Reshaping a minibinder against a GyrI-like domain

The starting design was an 83-residue minibinder that lay against its target with one helix and one strand. The target was a GyrI-like small molecule binding domain-containing protein from Comamonadaceae.

Target sequence: MGRPPAKSVPMACLTIGHYDYLMPAAKAIKVAELMQDAFNCTRSFGDHDYVYEVQPEQPRVSFSLVRPNQVRMPDAEPTRQPAKPRLLK

Starting binder: SLEKILKLLLKLMEEGGTVEAYEDKGNIYIAHLFEKKNGKYRFRIFENGKKIGEIELDEEEAEKLFKNGRLAESIFEKYVEKV

Here is the predicted structure of the unmutated complex.
Amino acid sequence: MGRPPAKSVPMACLTIGHYDYLMPAAKAIKVAELMQDAFNCTRSFGDHDYVYEVQPEQPRVSFSLVRPNQVRMPDAEPTRQPAKPRLLK
Amino acid sequence: SLEKILKLLLKLMEEGGTVEAYEDKGNIYIAHLFEKKNGKYRFRIFENGKKIGEIELDEEEAEKLFKNGRLAESIFEKYVEKV
């Protein structure tokens, strides 16, 4: 009974502003595209409700392709038995 | 199309080296480090999926850009200026 080998999906590191998010590359490029319709803003309280002040700079969005050997997963508890691969979730 | 861009990015990654992209004003810019040799880093650069050139940097200069975390954007800002 044979199964096709499992394939890892290509991964990317999506950067939005100062935050990095590791995700499938196909999703990263879609998120980057969707971010083109977004505005940077700051939220404050004024006139009895929230005020959203739009900033002049556009959101800075980039992504780098990531190979499996570049990823370090957090350590699990010391393992007494083999566990699932520690590949990206 | 996003599918064509993704296919290109994956092809560049299979060739080895770093592949980074960013978006600006509806355009997608890509830098691909394809060779590190003799103290030089060589990049292919793309705009909307089309190769528009190659850039060569000294290792010290290139590694500063890597450490700043905005590699592709920095390459395009500093070394890809056309009239």

Every structure and outcome described here was computed rather than measured, so the effects are plausible but untested predictions.

The binder's first strand paired with a target strand, making backbone hydrogen bonds from V19, A21 and E23 to target L65, F63 and V61. Its first helix laid L2, I5, L6, L9, L10 and M13 across a largely nonpolar surface that included target A25, A26, I29, F63, L65 and P10. Off to one side, binder R70 and E73 both approached target R60. A script chose the changes, and each round was compared with the baseline, the best design up to that point.

Round 1 tried G17E/E20N, and predicted binding was far weaker. Binder G17 had made a backbone hydrogen bond to target R67, while E20 had rested against target S64 and hydrogen bonded to it. The variant could not be placed reliably on the target. Glycine allows loop shapes that other residues resist, and asparagine has less reach than glutamate, so either change could have been responsible.

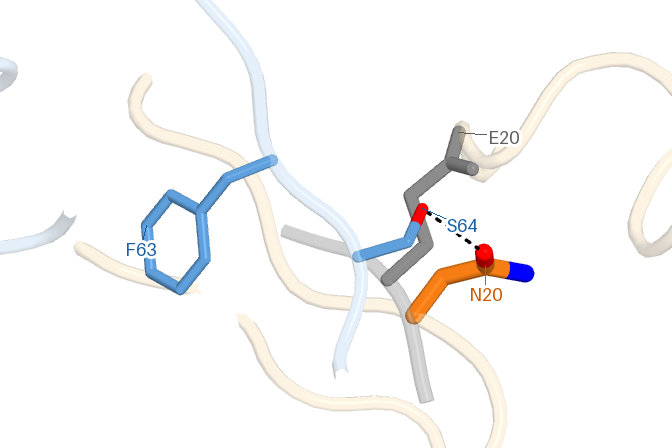
E20N near target F63 and S64, with the old side chain in gray, the new one in orange and target residues in blue, as in all the close-ups. Only one of the repeated predictions is pictured each time, with dashes for its possible hydrogen bonds; only those that persist from model to model count as bonds in the text.

With I5L/Y22I in round 2, the design came out behind in the prediction. Binder L5 still met target I29, and I22 still met target S62, despite losing the aromatic ring. Binder L6 and L9 gained contact with target I29, but L2 left target E33 and E23 lost its hydrogen bond to target Q36. The cost may have come from these indirect shifts.

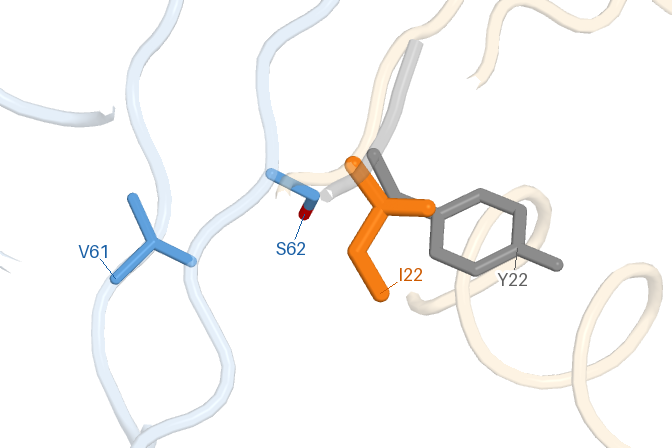
Y22I beside target V61 and S62.

Round 3 brought M13I/E73Y, predicted to be strongly deleterious. Binder M13 had lain against target L65 and R67, and E73, in the third helix, had formed a salt bridge with target R60. No dependable arrangement emerged for the variant. Isoleucine branches close to the backbone and may have lacked methionine's reach, while tyrosine removed a complementary charge.

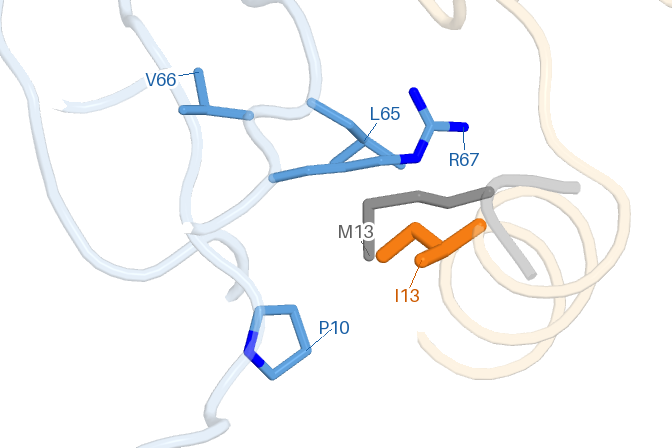
M13I with target P10, L65, V66 and R67.

Predicted affinity fell steeply with L6V/G17V in round 4. Binder L6 had covered target A25 and A26, small residues that a shorter valine might struggle to reach. The other change put a branched side chain in place of the loop glycine next to target R67. With the variant's position uncertain, these remained possibilities only.

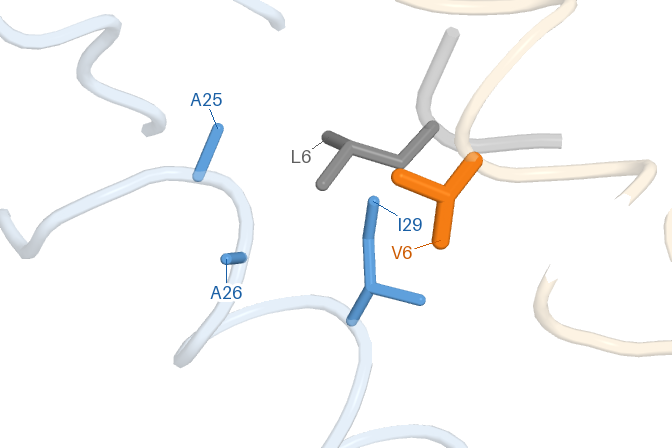
L6V facing target A25, A26 and I29.

L10P/E20K, in round 5, came out far behind in the prediction and had no settled binding geometry. Binder L10 had touched target P10 from within the first helix, where proline, which lacks a backbone NH, was likely to be disruptive. Lysine also reversed the charge of the side chain that had hydrogen bonded to target S64.

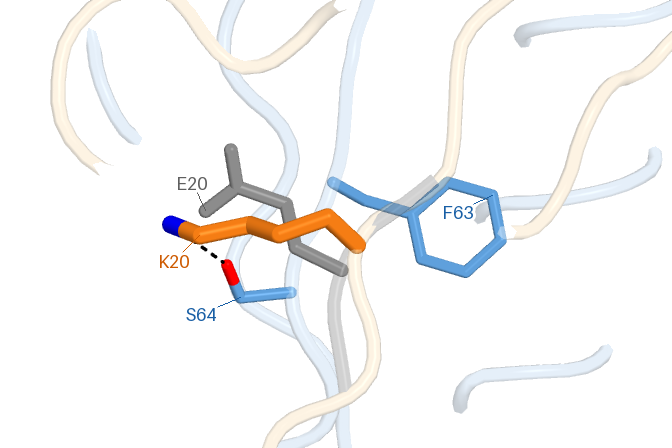
E20K near target F63 and S64.

In round 6, I5L/E73W made predicted binding much weaker. The changes altered the binder's contact with target I29 and removed the charge facing target R60, and the complex could no longer be modelled with confidence. Since I5L had left the binder docked in round 2, leucine there did not seem enough to explain so large a loss.

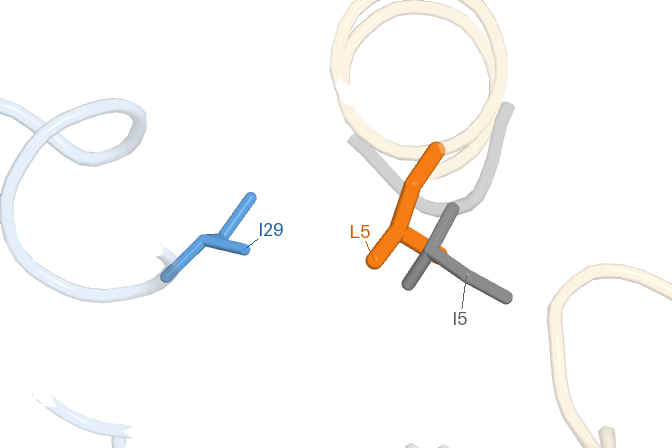
I5L next to target I29.

Round 7 introduced M13F/R70H, and predicted affinity rose. Binder F13 kept the contacts with target L65 and R67, including the backbone hydrogen bond, and extended to target V66, although binder L9 lost touch with target L65. In a binder loop, R70 had held a positive charge close to target R60. The mostly neutral H70 stayed against that arginine, reached target T15, and hydrogen bonded to target S62 and the backbone of target G17. Broader nonpolar contact and relief of repulsion could both have helped. The pair was carried forward as the new baseline.

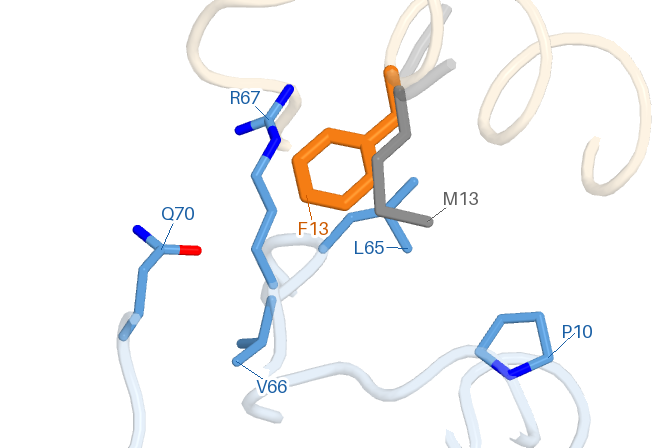
M13F among target P10, L65, V66, R67 and Q70.

L2F/E20K was predicted to be highly deleterious in round 8. Binder F2 added target A26 to the leucine's contacts with target I29, K30 and E33. K20 remained against target S64 but gave up the hydrogen bond, along with the contact glutamate made with target S62 in this baseline. Binder E23 also loosened from the target helix, and H70 left target T15 while gaining a hydrogen bond to target R60. Both pairs containing E20K had fared badly, which cast suspicion on the lysine without isolating it.

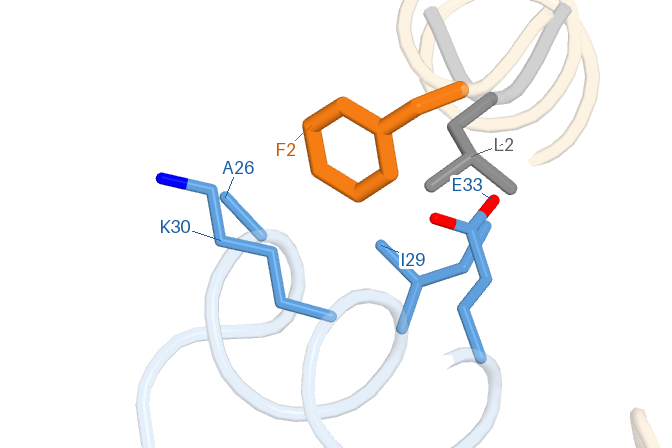
L2F against target A26, I29, K30 and E33.

Round 9 paired E20I/E73M, and predicted binding weakened. Isoleucine could not hydrogen bond to target S64 and only grazed the target strand, while M73 made no lasting contact in place of the salt bridge. Binder H70 also lost its hold on target T15 and G17. Nonpolar side chains seemed to offer little in return for these polar interactions.

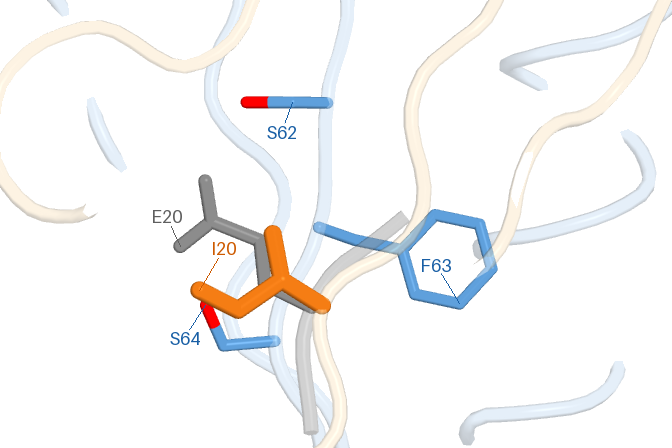
E20I over target S62, F63 and S64.

With L10R/F13Y in round 10, predicted affinity dropped sharply. Binder R10 only brushed target P10, which leucine had rested against. Y13 picked up that proline and retained target L65 and R67, but lost target V66. Contacts shifted along the binder's first helix too, with L6 and L9 gaining target I29 as I5 lost it. The added charge and hydroxyl may have suited this largely nonpolar patch poorly.

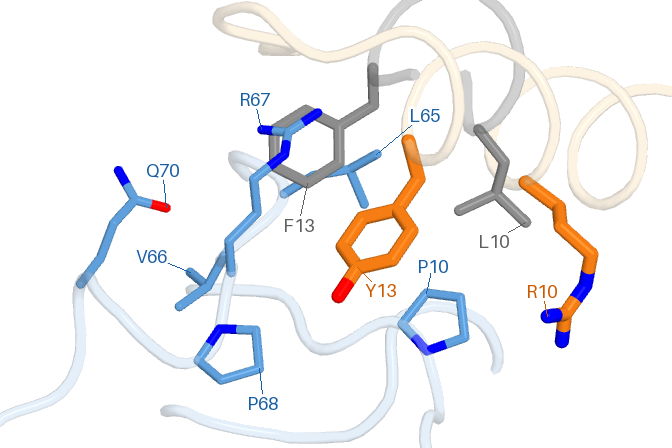
F13Y and L10R with target P10, L65, V66, R67, P68 and Q70.

G26S/E73W was predicted to be neutral in round 11 and was not kept. Binder position 26, in a loop, skimmed target Q36 as either glycine or serine. W73 lost the salt bridge and found no steady partner, while binder D24 and K25 gained hydrogen bonds to target Q36 and A38. Either those gains offset the loss, or the salt bridge contributed little. Tryptophan was evidently tolerable here, which left the collapse in round 6 unexplained by the contacts.

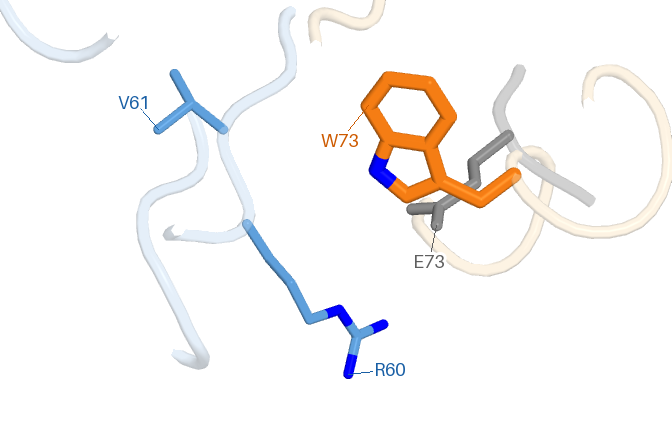
E73W near target R60 and V61.

Round 12 tested L9I/F13L, which came out well behind in the prediction, with no trustworthy placement. Binder L9 had sat against target F63, and F13 had spanned target L65, V66 and R67. Both replacements were still hydrophobic, suggesting that shape mattered too: isoleucine moves the branch toward the helix backbone, and leucine covers less surface than phenylalanine.

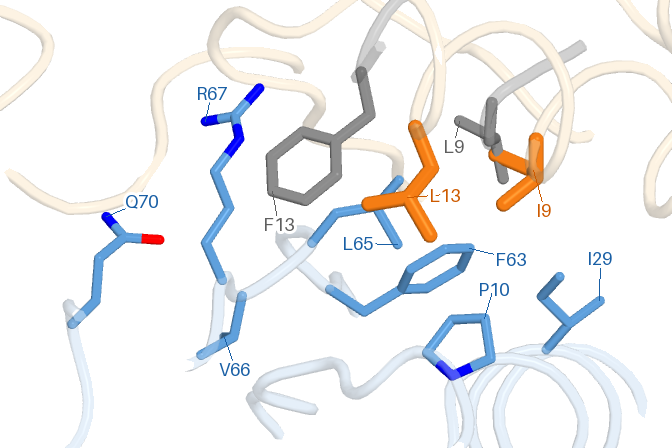
F13L and L9I with target P10, I29, F63, L65, V66, R67 and Q70.

L2D/E23V, in round 13, was predicted to be beneficial. Binder D2 kept contact with target I29 and formed a salt bridge with target K30, though it also sat near the like charge of target E33. V23 lay against target A32 and Q36 as glutamate had, giving up a hydrogen bond to the backbone of target E33, and the backbones of both V23 and K25 now bonded to target Q36. Valine favors strands and suits a small nonpolar neighbor like alanine, so it may have seated this end better. Credit could not be divided between the changes, and both joined the baseline.

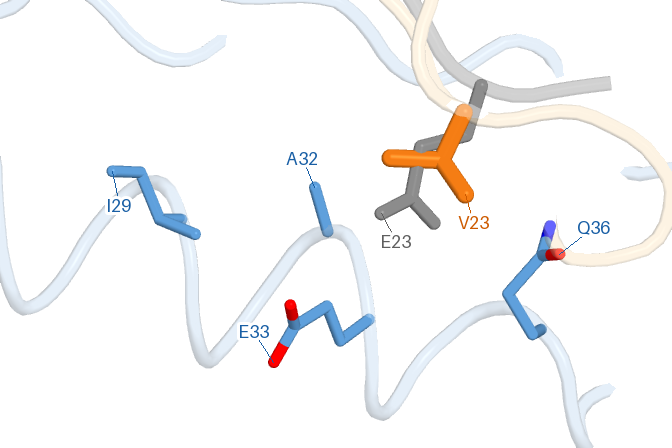
E23V beside target I29, A32, E33 and Q36.

Round 14 made L9M/N68S, and predicted affinity was essentially unchanged. The flexible M9 kept target F63 and also reached target L65, while binder position 68, in the second helix, had no regular target contact before or after. Binder H70 lost its interactions with target T15, V61 and S62, perhaps cancelling any gain. The baseline stayed as it was.

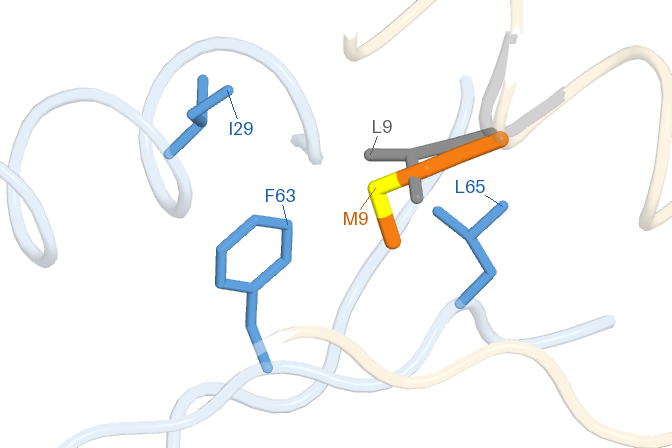
L9M with target I29, F63 and L65.

Predicted binding was far weaker with V19L/G69N in round 15. Binder V19 had met target L65 through both backbone and side chain, whereas G69, just before H70, had scarcely reached target T15. The variant's docking was too uncertain to read. Leucine might have disturbed the strand pairing, or asparagine the loop that positioned the histidine.

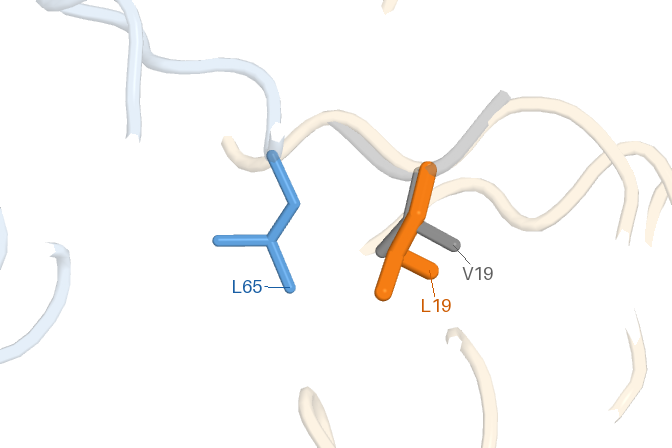
V19L against target L65.

Round 16 combined L9I/F13E and came out a long way behind in the prediction. Binder I9 touched target I29 and L65 as well as F63, but E13 made only glancing contact with target P10 and L65 and lost the backbone hydrogen bond to target R67. Binder E20 also lost its bond to target S64. Replacing the ring with a charge was the likelier cause, although L9I, present in round 12 as well, could not be cleared.

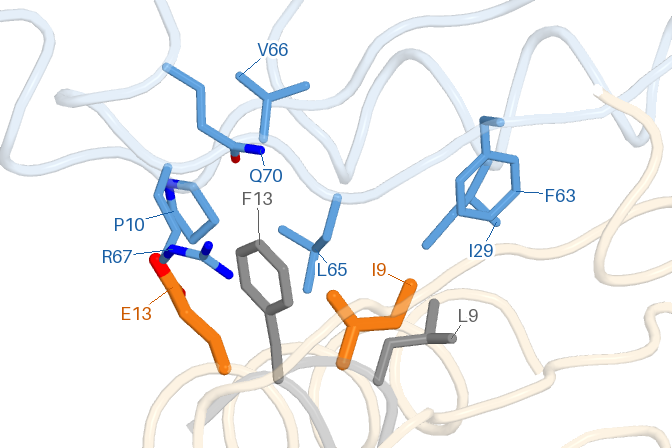
F13E and L9I with target P10, I29, F63, L65, V66, R67 and Q70.

For E20T/E73Q in round 17, predicted affinity fell. The shorter T20 preserved the hydrogen bond to target S64 but not the contact with target S62, and neutral Q73 found no steady partner. Binder D2 also lost its salt bridge, and H70 its bond to the backbone of target G17. Keeping a hydrogen bond at position 20 was not enough to sustain this pair.

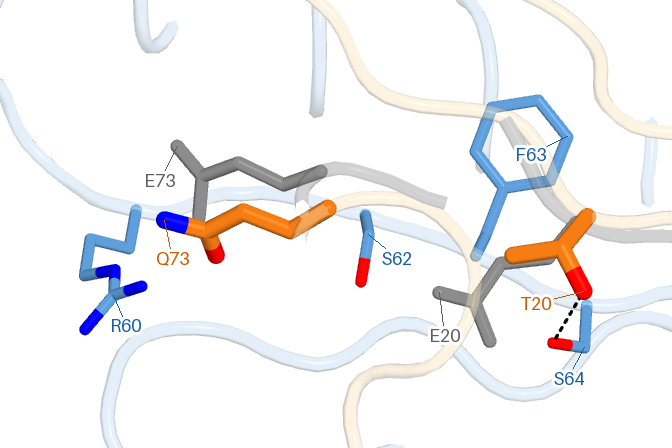
E20T and E73Q with target R60, S62, F63 and S64.

The best design overall was the baseline from round 13, carrying L2D/M13F/E23V/R70H. Its predicted binding was much stronger than that of the start, and its interface was modelled with confidence.

Final binder: SDEKILKLLLKLFEEGGTVEAYVDKGNIYIAHLFEKKNGKYRFRIFENGKKIGEIELDEEEAEKLFKNGHLAESIFEKYVEKV

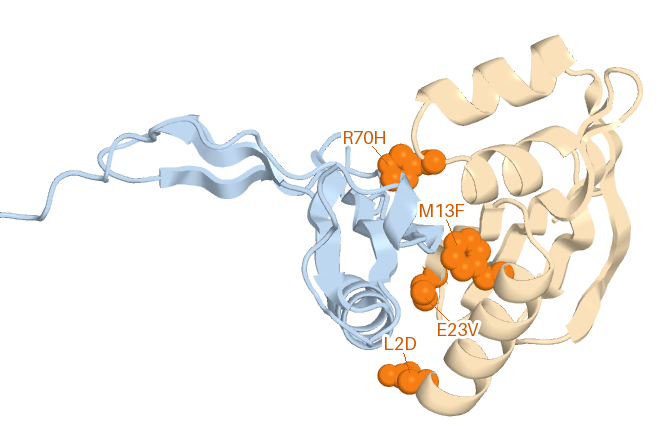
The whole final complex, with the target in pale blue, the binder in pale orange and the side chains that differ from the start as orange spheres.

For this target, the predictions favor a binder strand paired with target F63 and L65 through A21 and V19, with glutamate at 20 reaching target S62 and S64 and valine at 23 against target A32 and Q36. Beside it, they favor a nonpolar helix face: leucines at 6 and 10, leucine or methionine at 9, and phenylalanine at 13 across target L65 to R67. At the edges, they favor aspartate at 2 near target K30 and histidine rather than arginine at 70 near target R60. The salt bridge from binder E73 stayed in the best design, but was dispensable in one setting.

Because changes always came in pairs, the warnings are tentative. The predictions argue against replacing binder G17 or E20, putting proline or a charge at 10, or exchanging F13 for leucine, glutamate or tyrosine. They also suggest caution with swaps between valine, leucine and isoleucine, which appeared only in losing pairs. This surface seems to want side chains that match its shape as well as its chemistry.